A binder for this site has to deal with a great deal of positive charge. The target is the N-terminal domain of plasminogen-binding protein PgbA from Flavobacteriales. One part of the site is studded with lysines: Lys190, Lys192 and Lys195 on a helix, with Lys205 and Lys209 also on helical segments. Another part is mixed, with Glu149, Lys169 and Lys171 on strands beside a loop region that offers Gln154, Ala156, Tyr157 and the greasy Ile164. The binder must answer charge in one place and bury carbon in another. Everything told here, structures and outcomes alike, is computed from predicted models of the interface, not measured at the bench.

Target sequence: MKKKLLTTISIIISLYSINVKAQSVFNETDIDSYISQRSVEVYLEADFTGTPYKDKMFKNGTILKNGVPLAKNIGLRYNASKDLFEVKKSSVLKDDQAKVLKSSSDLAIIIGNENYVFLAPNENNTTQGYFLMYYKGDKTSLYKKIKKEYIPEQKAYTSLASDIAANYKEKQILYLYTSEGLLIELPGSKSKRLKAFGDKSKEVKLFVKENKINLNKEAGLLEVIKYYNTL

The binder is a 77-residue minibinder, two helices joined by a glycine-rich turn. It is the first working design, and each mutant is compared with the working design of its moment.

Starting design: NPIIETLIAQLDTVDAMLQVLENQRRALAEEQERGGGGRRERERRFRRYLALIRAEAALLEIRQRLYDAEDEELARD

Co-folded model of the target and the binder:
């Protein structure tokens, strides 16, 4: 009886070990095919102000492949200067042990309430890279590009002026992404934003006026985009 | 609305000028990073760089005033 019980327990433990190993290998192989061996850049922060990242801290997020979870609770950080994601598979890794995520239009990256997608160039657009997807609509979606431009140190060469430290300057650009795959940059002018809705511009203008929507705010623009998609 | 059309034209002009200034600033920053030239040339590049930053700031303030005027006119409709 003791021999049979120990043999049964060993078989169960072995079966559990096989299942865990098989699941681990499958998950590692699928996400690992997207993880580059390319080292992340290590920035000497004493050399500049600002940051190349959208958020300097790694945050836990989810990677979806074609809408299905590929990895959960994975450390993620967007490098907006290089237009790439950095990945840490374990919370015990140092930031400089992160790896670059291979870009793919199959992947979506979710960090909190933020959804990132990668757009490859196509015959309609020369603009490529990662975008925040604020809203996906049948006619048009609302996307944002976040960029960080490195501006080198500017030495004054005189005691009458201070040097300008090297810095990262942020730029944010809003786009409509149409069902035909066209990216349309939204200008800062509210009048031009209204014209971006084409033959529905009059309806959108009336909706904005009647609902007192603030087109200077992304939330107001989102309301307009949702309305436009019902027309 | 002719007022809105005038504001749009003014905004287009300001945005074009901002793009020109940004291109010139990037070119100067790249020259400065590469180094070279004597002290007077480096000082001249720095003064030009500061002038471009100040011009950009002034144009951004003008653009904001044009946005505010646009918002007022759209609300008046």

The first mutant carries Asp12Ser/Arg42Phe. It is predicted to grip the target much less firmly than the working design, which stays unchanged. In the working design, Asp12 on helix 1 forms a salt bridge with the target's Lys192, and Arg42 on helix 2 lies against Tyr157. The mutant has no reliable predicted placement, so its new contacts can't be read. Serine has no charge to offer Lys192, which may contribute, but the two swaps are not separated.

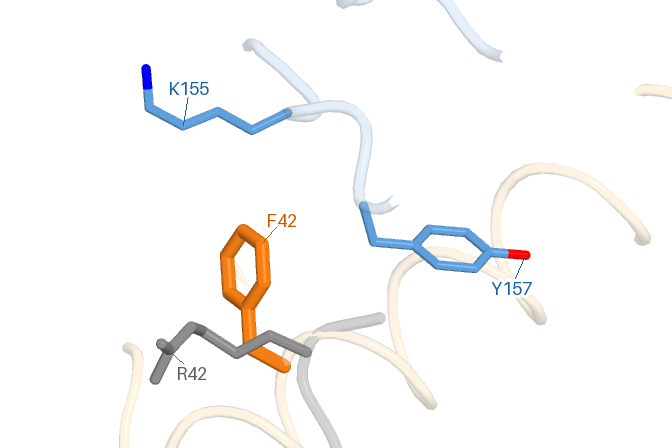
Arg42Phe near the target's Lys155 and Tyr157, with the old side chain gray, the new one orange and target residues blue. These views use one predicted model apiece and draw its polar contacts as dashes; a bond that most other predictions lack is treated as absent in the text.

Next comes Tyr49Leu/Ile53Ala, both on helix 2. Placed in the working design, the pair shifts predicted binding unfavorably, and it is not kept. Tyr49 rests on Gln154 and Ile164 of the target; Leu49 keeps only Gln154. Ile53 grazes Ile164, and Ala53 has no steady contact. Phe46 also loses Gln154 and Ile164, though it gains Tyr157, and Gln32 gains a hydrogen bond to the backbone of Glu153. The smaller side chains probably cover Ile164 less well.

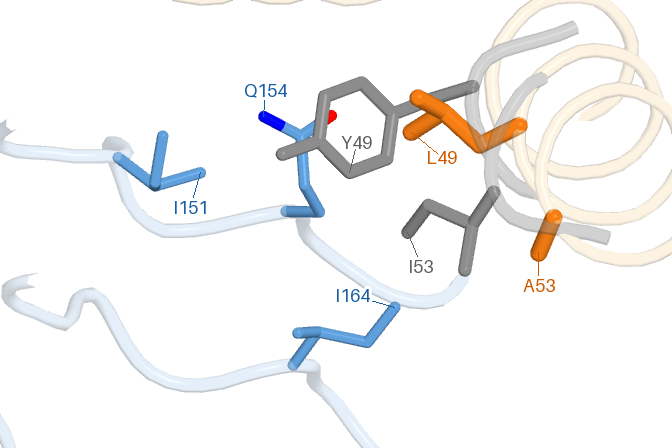
Tyr49Leu and Ile53Ala beside the target's Ile151, Gln154 and Ile164.

Asp77Ala is a single swap at the binder's C-terminal end. Think of it as a predicted downgrade to binding; the working design stands. Asp77 packs on Lys205 and forms a salt bridge with it, while its backbone hydrogen-bonds to Lys209. Ala77 only grazes Lys209. An uncharged methyl group cannot pair with a lysine, which likely accounts for part of the loss, although Arg25 also loses its salt bridge with Glu149 and Phe46 its contact with Ala161.

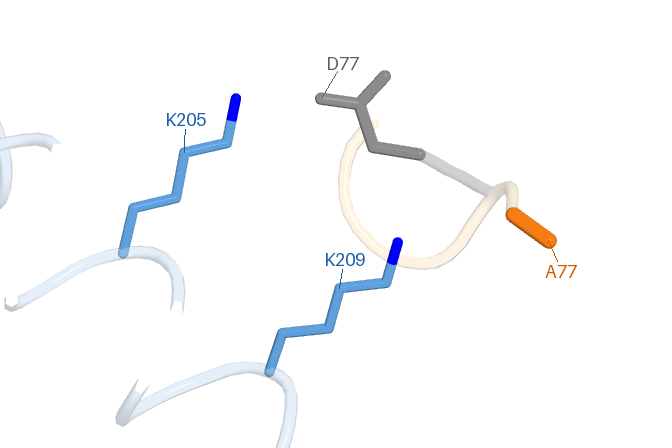
Asp77Ala near the target's Lys205 and Lys209.

Two helix 2 swaps are combined in Tyr49Arg/Glu70Ile. Predicted binding is examined for this mutant, and the result is a large loss relative to the working design, which is retained. Before the change, Tyr49 covers Gln154 and Ile164, while Glu70 packs along Ser189, Lys190 and Ser191, with hydrogen bonds to both serines and to the backbone of Lys190 and Ser191. The mutant's placement is too uncertain to show what replaces them. Isoleucine's side chain cannot hydrogen-bond, a plausible cost at position 70, but the share of each swap is unknown.

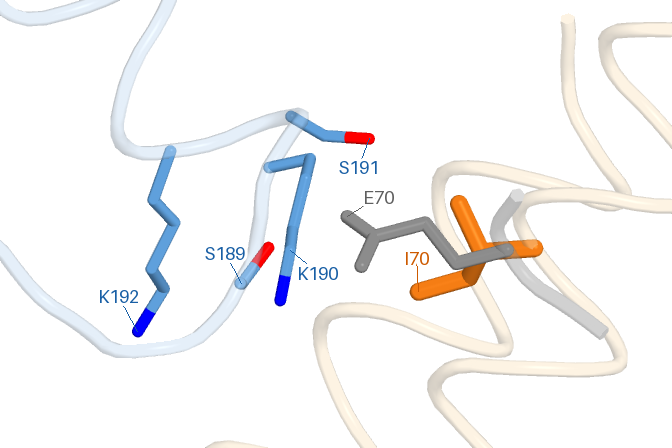
Glu70Ile, laid onto the earlier design's pose, near the target's Ser189, Lys190, Ser191 and Lys192.

The mutant Arg26Gln/Phe46His changes one residue on each helix. It is predicted to hold the target far less firmly than the working design, and neither swap is carried on. Arg26 forms a salt bridge with the target's Glu149. Phe46 sits among Gln154, Lys155, Ala156, Ala161 and Ile164. No trustworthy pose emerges for the mutant. Glutamine lacks the charge to pair with Glu149, and histidine is more polar than phenylalanine; either could hurt.

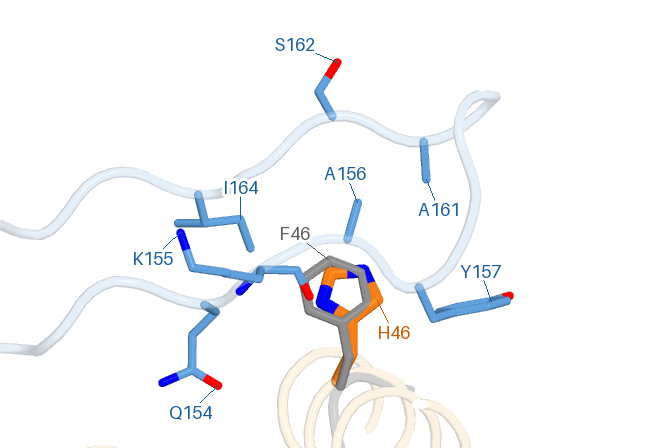
Phe46His among the target's Gln154, Lys155, Ala156, Tyr157, Ala161, Ser162 and Ile164.

Arg42Gly/Asp77Glu revisits two positions. In the working design, this pair shifts predicted binding favorably, and the mutant becomes the new working design. Gly42 merely grazes Tyr157, where Arg42 packed against it. Glu77 keeps the salt bridge with Lys205 and the backbone hydrogen bond to Lys209, but no longer packs on Lys205. On paper the contacts shrink slightly, so they don't explain the gain, nor do they show which swap matters.

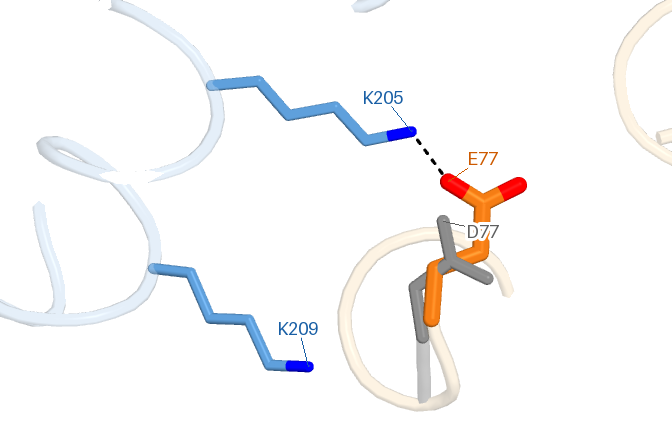
Asp77Glu near the target's Lys205 and Lys209.

Leu11Glu/Arg39Lys follows, one swap on each helix. Think of the pair as a predicted downgrade; the working design is unchanged. Leu11 barely reaches the target's Ser189, and Glu11 does no better here. Arg39 packs on Tyr157, which Lys39 only brushes. Contacts from Glu43 to Tyr157 and from Glu70 to Ser189 also disappear. The weaker cover over Tyr157 may be the cost, but the pair alone cannot settle that.

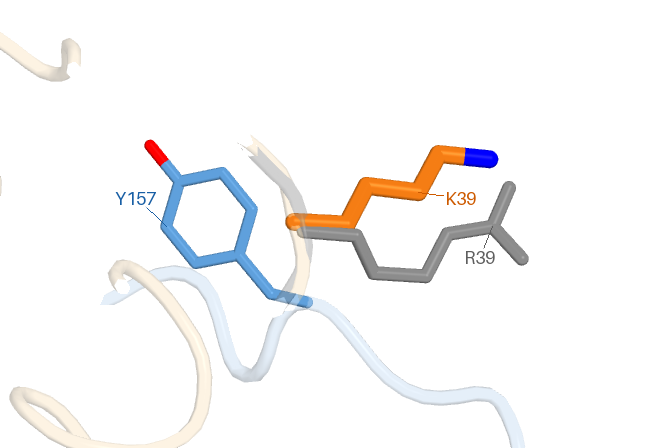
Arg39Lys near the target's Tyr157.

Arg25Gln/Phe46Leu is examined next for predicted binding, and the result is a large loss relative to the working design, which remains in place. Arg25 has a salt bridge with the target's Glu149, though it also sits near the like-charged Lys169; Gln25 has no steady contact. Phe46 spans Gln154, Lys155, Ala156 and Ile164, while Leu46 holds only Ala156. Losing a charge pair and a broad aromatic surface together is a reasonable explanation, with the shares unresolved.

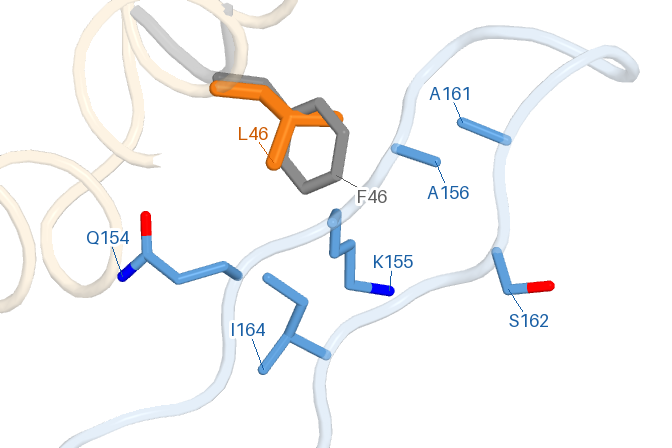
Phe46Leu among the target's Gln154, Lys155, Ala156, Ala161, Ser162 and Ile164.

The next mutant is Ala29Asn/Glu70Asp. It is predicted to grip the target more firmly than the working design and takes its place. Ala29, on helix 1, only grazes Pro152 and Gln154; Asn29 packs on Pro152 and hydrogen-bonds to Gln154. Asp70 keeps its hydrogen bonds to Ser191 and to the backbone of Lys190 and Ser191, but gives up its contacts with Ser189. Elsewhere, Ile8 gains Lys195 and Leu74 gains Ser191. Asparagine's polar side chain can bond where alanine's cannot, a likely help, though the swaps arrive together.

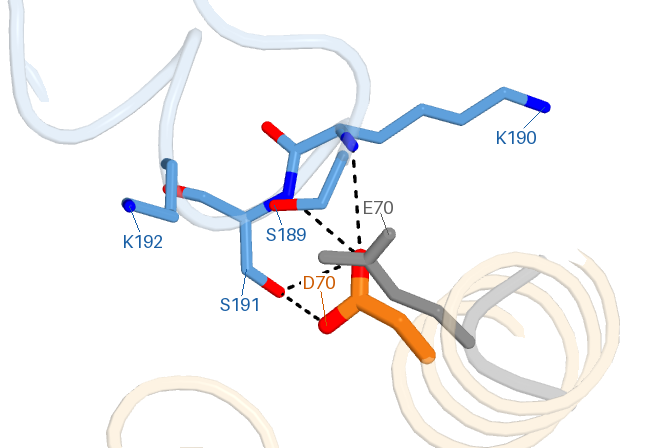
Glu70Asp near the target's Ser189, Lys190, Ser191 and Lys192.

Phe46Leu now returns alone. It shifts predicted binding unfavorably, and the working design keeps its phenylalanine. Phe46 touches Gln154, Lys155, Ala156, Ala161 and Ile164; Leu46 touches only Ala156 and Tyr157. Gln32 also loses its hydrogen bond to the backbone of Glu153. With no partner swap to share the blame, the likely reason is that leucine is smaller and lacks the aromatic ring, so it covers less of this pocket.

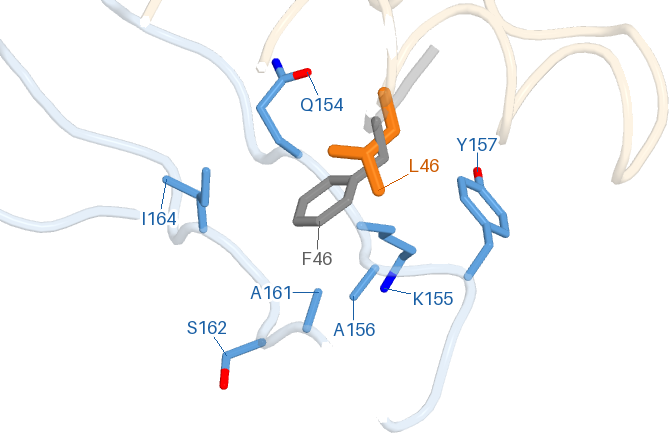
Phe46Leu, as a single swap, among the target's Gln154, Lys155, Ala156, Tyr157, Ala161, Ser162 and Ile164.

Asn29Gln/Tyr49Lys pairs a longer amide on helix 1 with a charged chain on helix 2. Think of it as a large predicted downgrade; it is set aside. Gln29 still packs on Pro152 but loses the hydrogen bond to Gln154. Lys49 keeps Gln154 and loses Ile164, which Phe46 also gives up. A charged lysine suits a greasy neighbor such as Ile164 poorly, which may explain some of the drop.

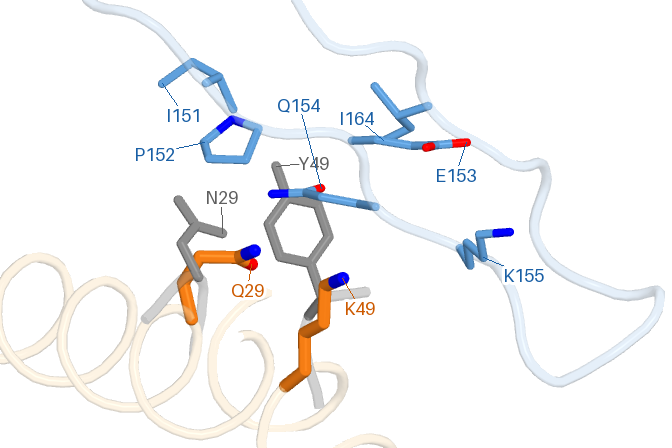
Asn29Gln and Tyr49Lys near the target's Ile151, Pro152, Glu153, Gln154, Lys155 and Ile164.

Ile8Leu, on helix 1, is as small a swap as hydrophobic residues allow. For predicted binding, the result is a large loss relative to the working design, which is left alone. Ile8 packs on the target's Ser191, Lys192 and Lys195. The mutant has no dependable pose, so the contacts cannot explain the size of the drop. Leucine has the same size and greasiness but a different branching, so shape may matter here.

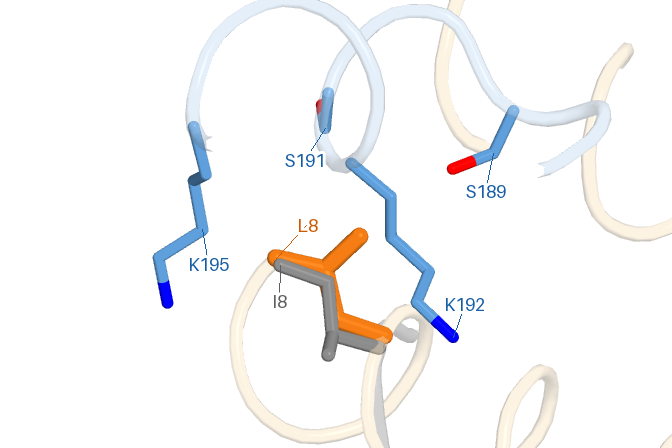
Ile8Leu, laid onto the earlier design's pose, near the target's Ser189, Ser191, Lys192 and Lys195.

Asp12Ile/Leu74Ile joins a swap on helix 1 to one near the end of helix 2. The mutant is predicted to grip the target much less firmly than the working design, which stays. Asp12 forms its salt bridge with Lys192; Leu74 packs on Lys190, Ser191 and Leu194. Again the predicted placement is unreliable. Isoleucine cannot pair with Lys192, a probable handicap, while the effect of the Leu74 swap remains unclear.

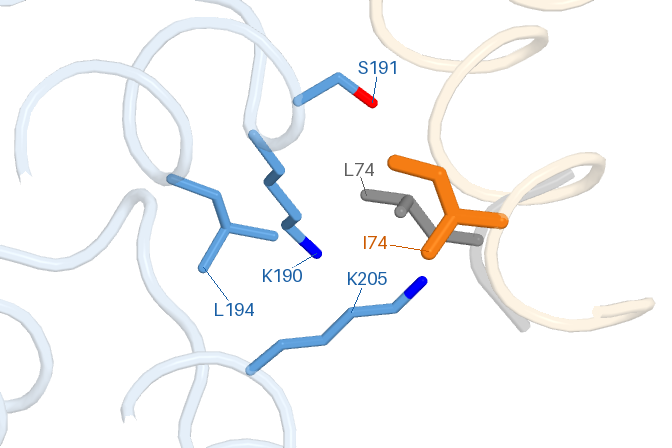
Leu74Ile, laid onto the earlier design's pose, near the target's Lys190, Ser191, Leu194 and Lys205.

Leu11Glu is now tried without Arg39Lys. Alone, it shifts predicted binding favorably and enters the working design. Leu11 barely meets Ser189, whereas Glu11 hydrogen-bonds to that serine and its backbone and packs on Ser189 and Lys192. An acidic side chain beside a serine and a lysine is a sensible match. The contrast with the earlier pair hints that Arg39Lys was the burden there, though the working design has also changed since.

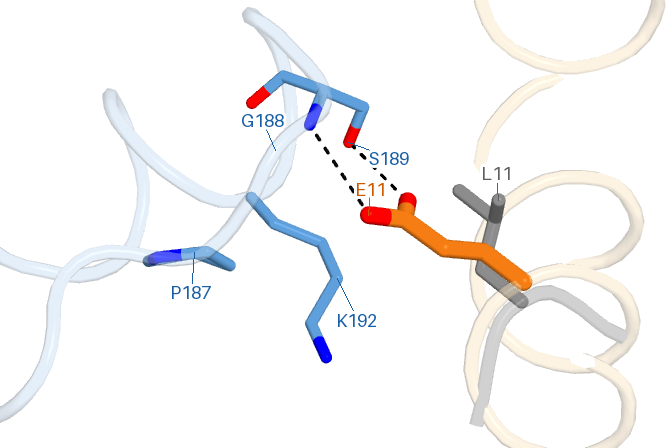
Leu11Glu near the target's Pro187, Gly188, Ser189 and Lys192.

Glu11Gln tests the same spot with the charge removed. Think of it as a predicted downgrade; glutamate stays. Gln11 retains a hydrogen bond to Ser189 but loses the one to its backbone, along with the packing on Ser189 and Lys192. The two side chains are close in size, so the missing negative charge near Lys192 is the likely difference.

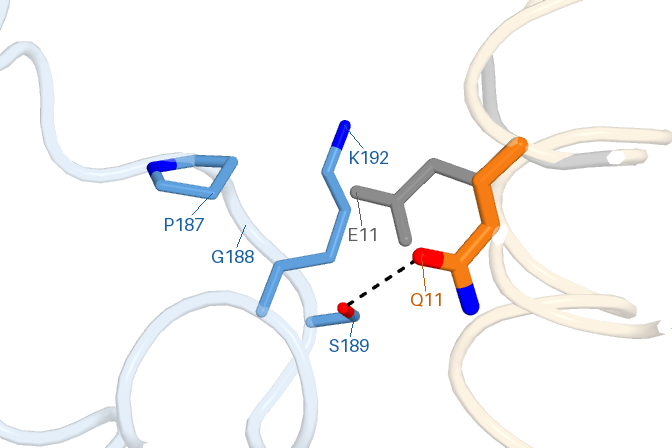
Glu11Gln near the target's Pro187, Gly188, Ser189 and Lys192.

Glu11Leu/Asn29Ala puts the original residues back at two helix 1 positions. Predicted binding shows a loss relative to the working design, which holds. Leu11 only skims Ser189 and Lys192, and Ala29 only skims Pro152 and Gln154. The salt bridges from Arg25 to Glu149 and from Glu56 to Lys169 vanish too. Both swaps trade polar side chains for ones that cannot hydrogen-bond, a probable cause, shared in unknown proportion.

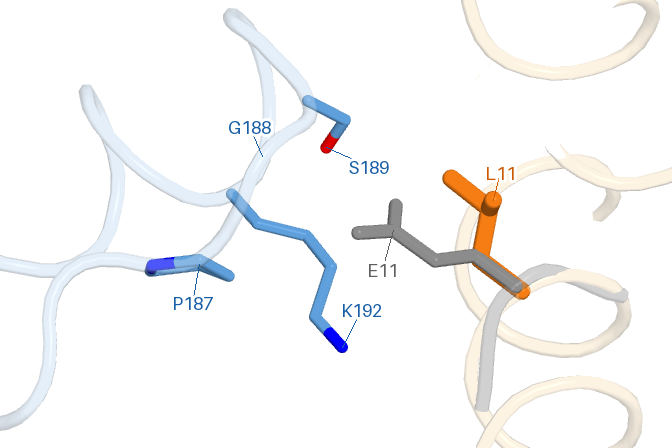
Glu11Leu near the target's Pro187, Gly188, Ser189 and Lys192.

Glu43Asp/Glu77Trp alters helix 2 and the C-terminal end. This mutant is predicted to hold the target far less firmly than the working design, and it is dropped. Glu43 packs on Tyr157, but Asp43 finds no steady contact. Trp77 still packs on Lys205, without the salt bridge or the backbone hydrogen bond to Lys209. Tryptophan brings bulk but no negative charge, a likely weakness beside two lysines.

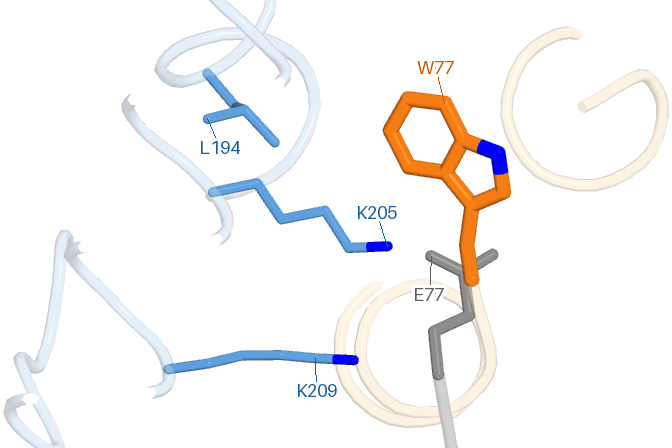
Glu77Trp near the target's Leu194, Lys205 and Lys209.

Glu43Asp/Asp71Asn keeps the first of those swaps and changes the second. In the working design it shifts predicted binding strongly and unfavorably, so neither swap is adopted. Asp43 keeps its packing on Tyr157 this time. Asn71 still packs on Lys190 and hydrogen-bonds to it, but the salt bridge made by Asp71 is gone. Glu11 also loses contacts with Ser189, and Glu56 its salt bridge with Lys169. Neutral asparagine probably answers Lys190 less well than aspartate.

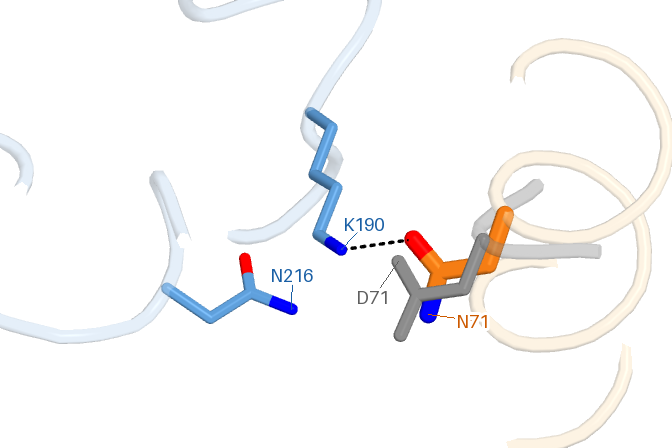
Asp71Asn near the target's Lys190 and Asn216.

The overall best is therefore the design completed by Leu11Glu, which also carries Ala29Asn, Arg42Gly, Glu70Asp and Asp77Glu. Its predicted binding is far better than the starting design's, and its modelled interface is confident. Whether it binds in reality is unknown.

Final design: NPIIETLIAQEDTVDAMLQVLENQRRALNEEQERGGGGRREGERRFRRYLALIRAEAALLEIRQRLYDADDEELARE

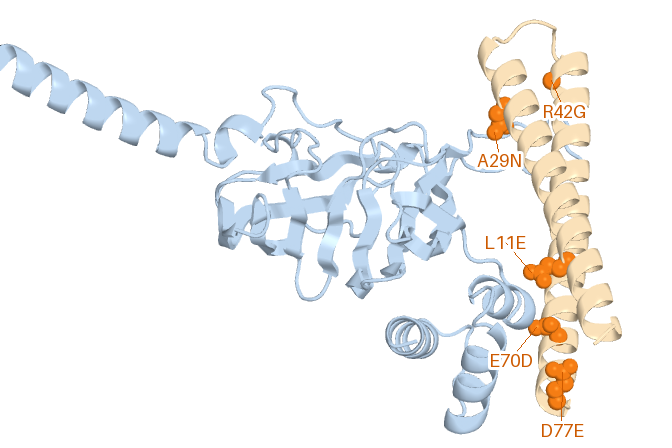
The whole final complex, with the target pale blue, the binder pale orange and the side chains that differ from the start shown as orange spheres.

What the predictions favor is a binder that meets the lysines with acids and keeps one aromatic patch intact. Position 11 has the clearest case for charge: glutamate beats leucine and glutamine in single swaps. At position 77 an acid is favored beside Lys205, since alanine alone loses; glutamate gained and tryptophan lost only in company. Asp12 and Asp71 appear to suit Lys192 and Lys190, though every replacement there came with another swap. At position 70, aspartate is acceptable and isoleucine looks risky, again from paired evidence.

For the loop region, Phe46 is the firmest lesson: leucine loses even alone, and histidine fares badly in a pair. Tyr49 seems worth keeping near Gln154 and Ile164, as leucine, arginine and lysine all appear in losing pairs. Asn29 is favored over alanine and glutamine with similar caution. Ile8 should stay, because even leucine costs a great deal. Arg25 and Arg26 plausibly serve Glu149, but their swaps always came with changes at Phe46. Gly42 is tolerated, without a clear reason.

The things to avoid, then, are neutral side chains where an acid faces a lysine, smaller or more polar replacements for Phe46, and the assumption that a conservative swap is a safe one.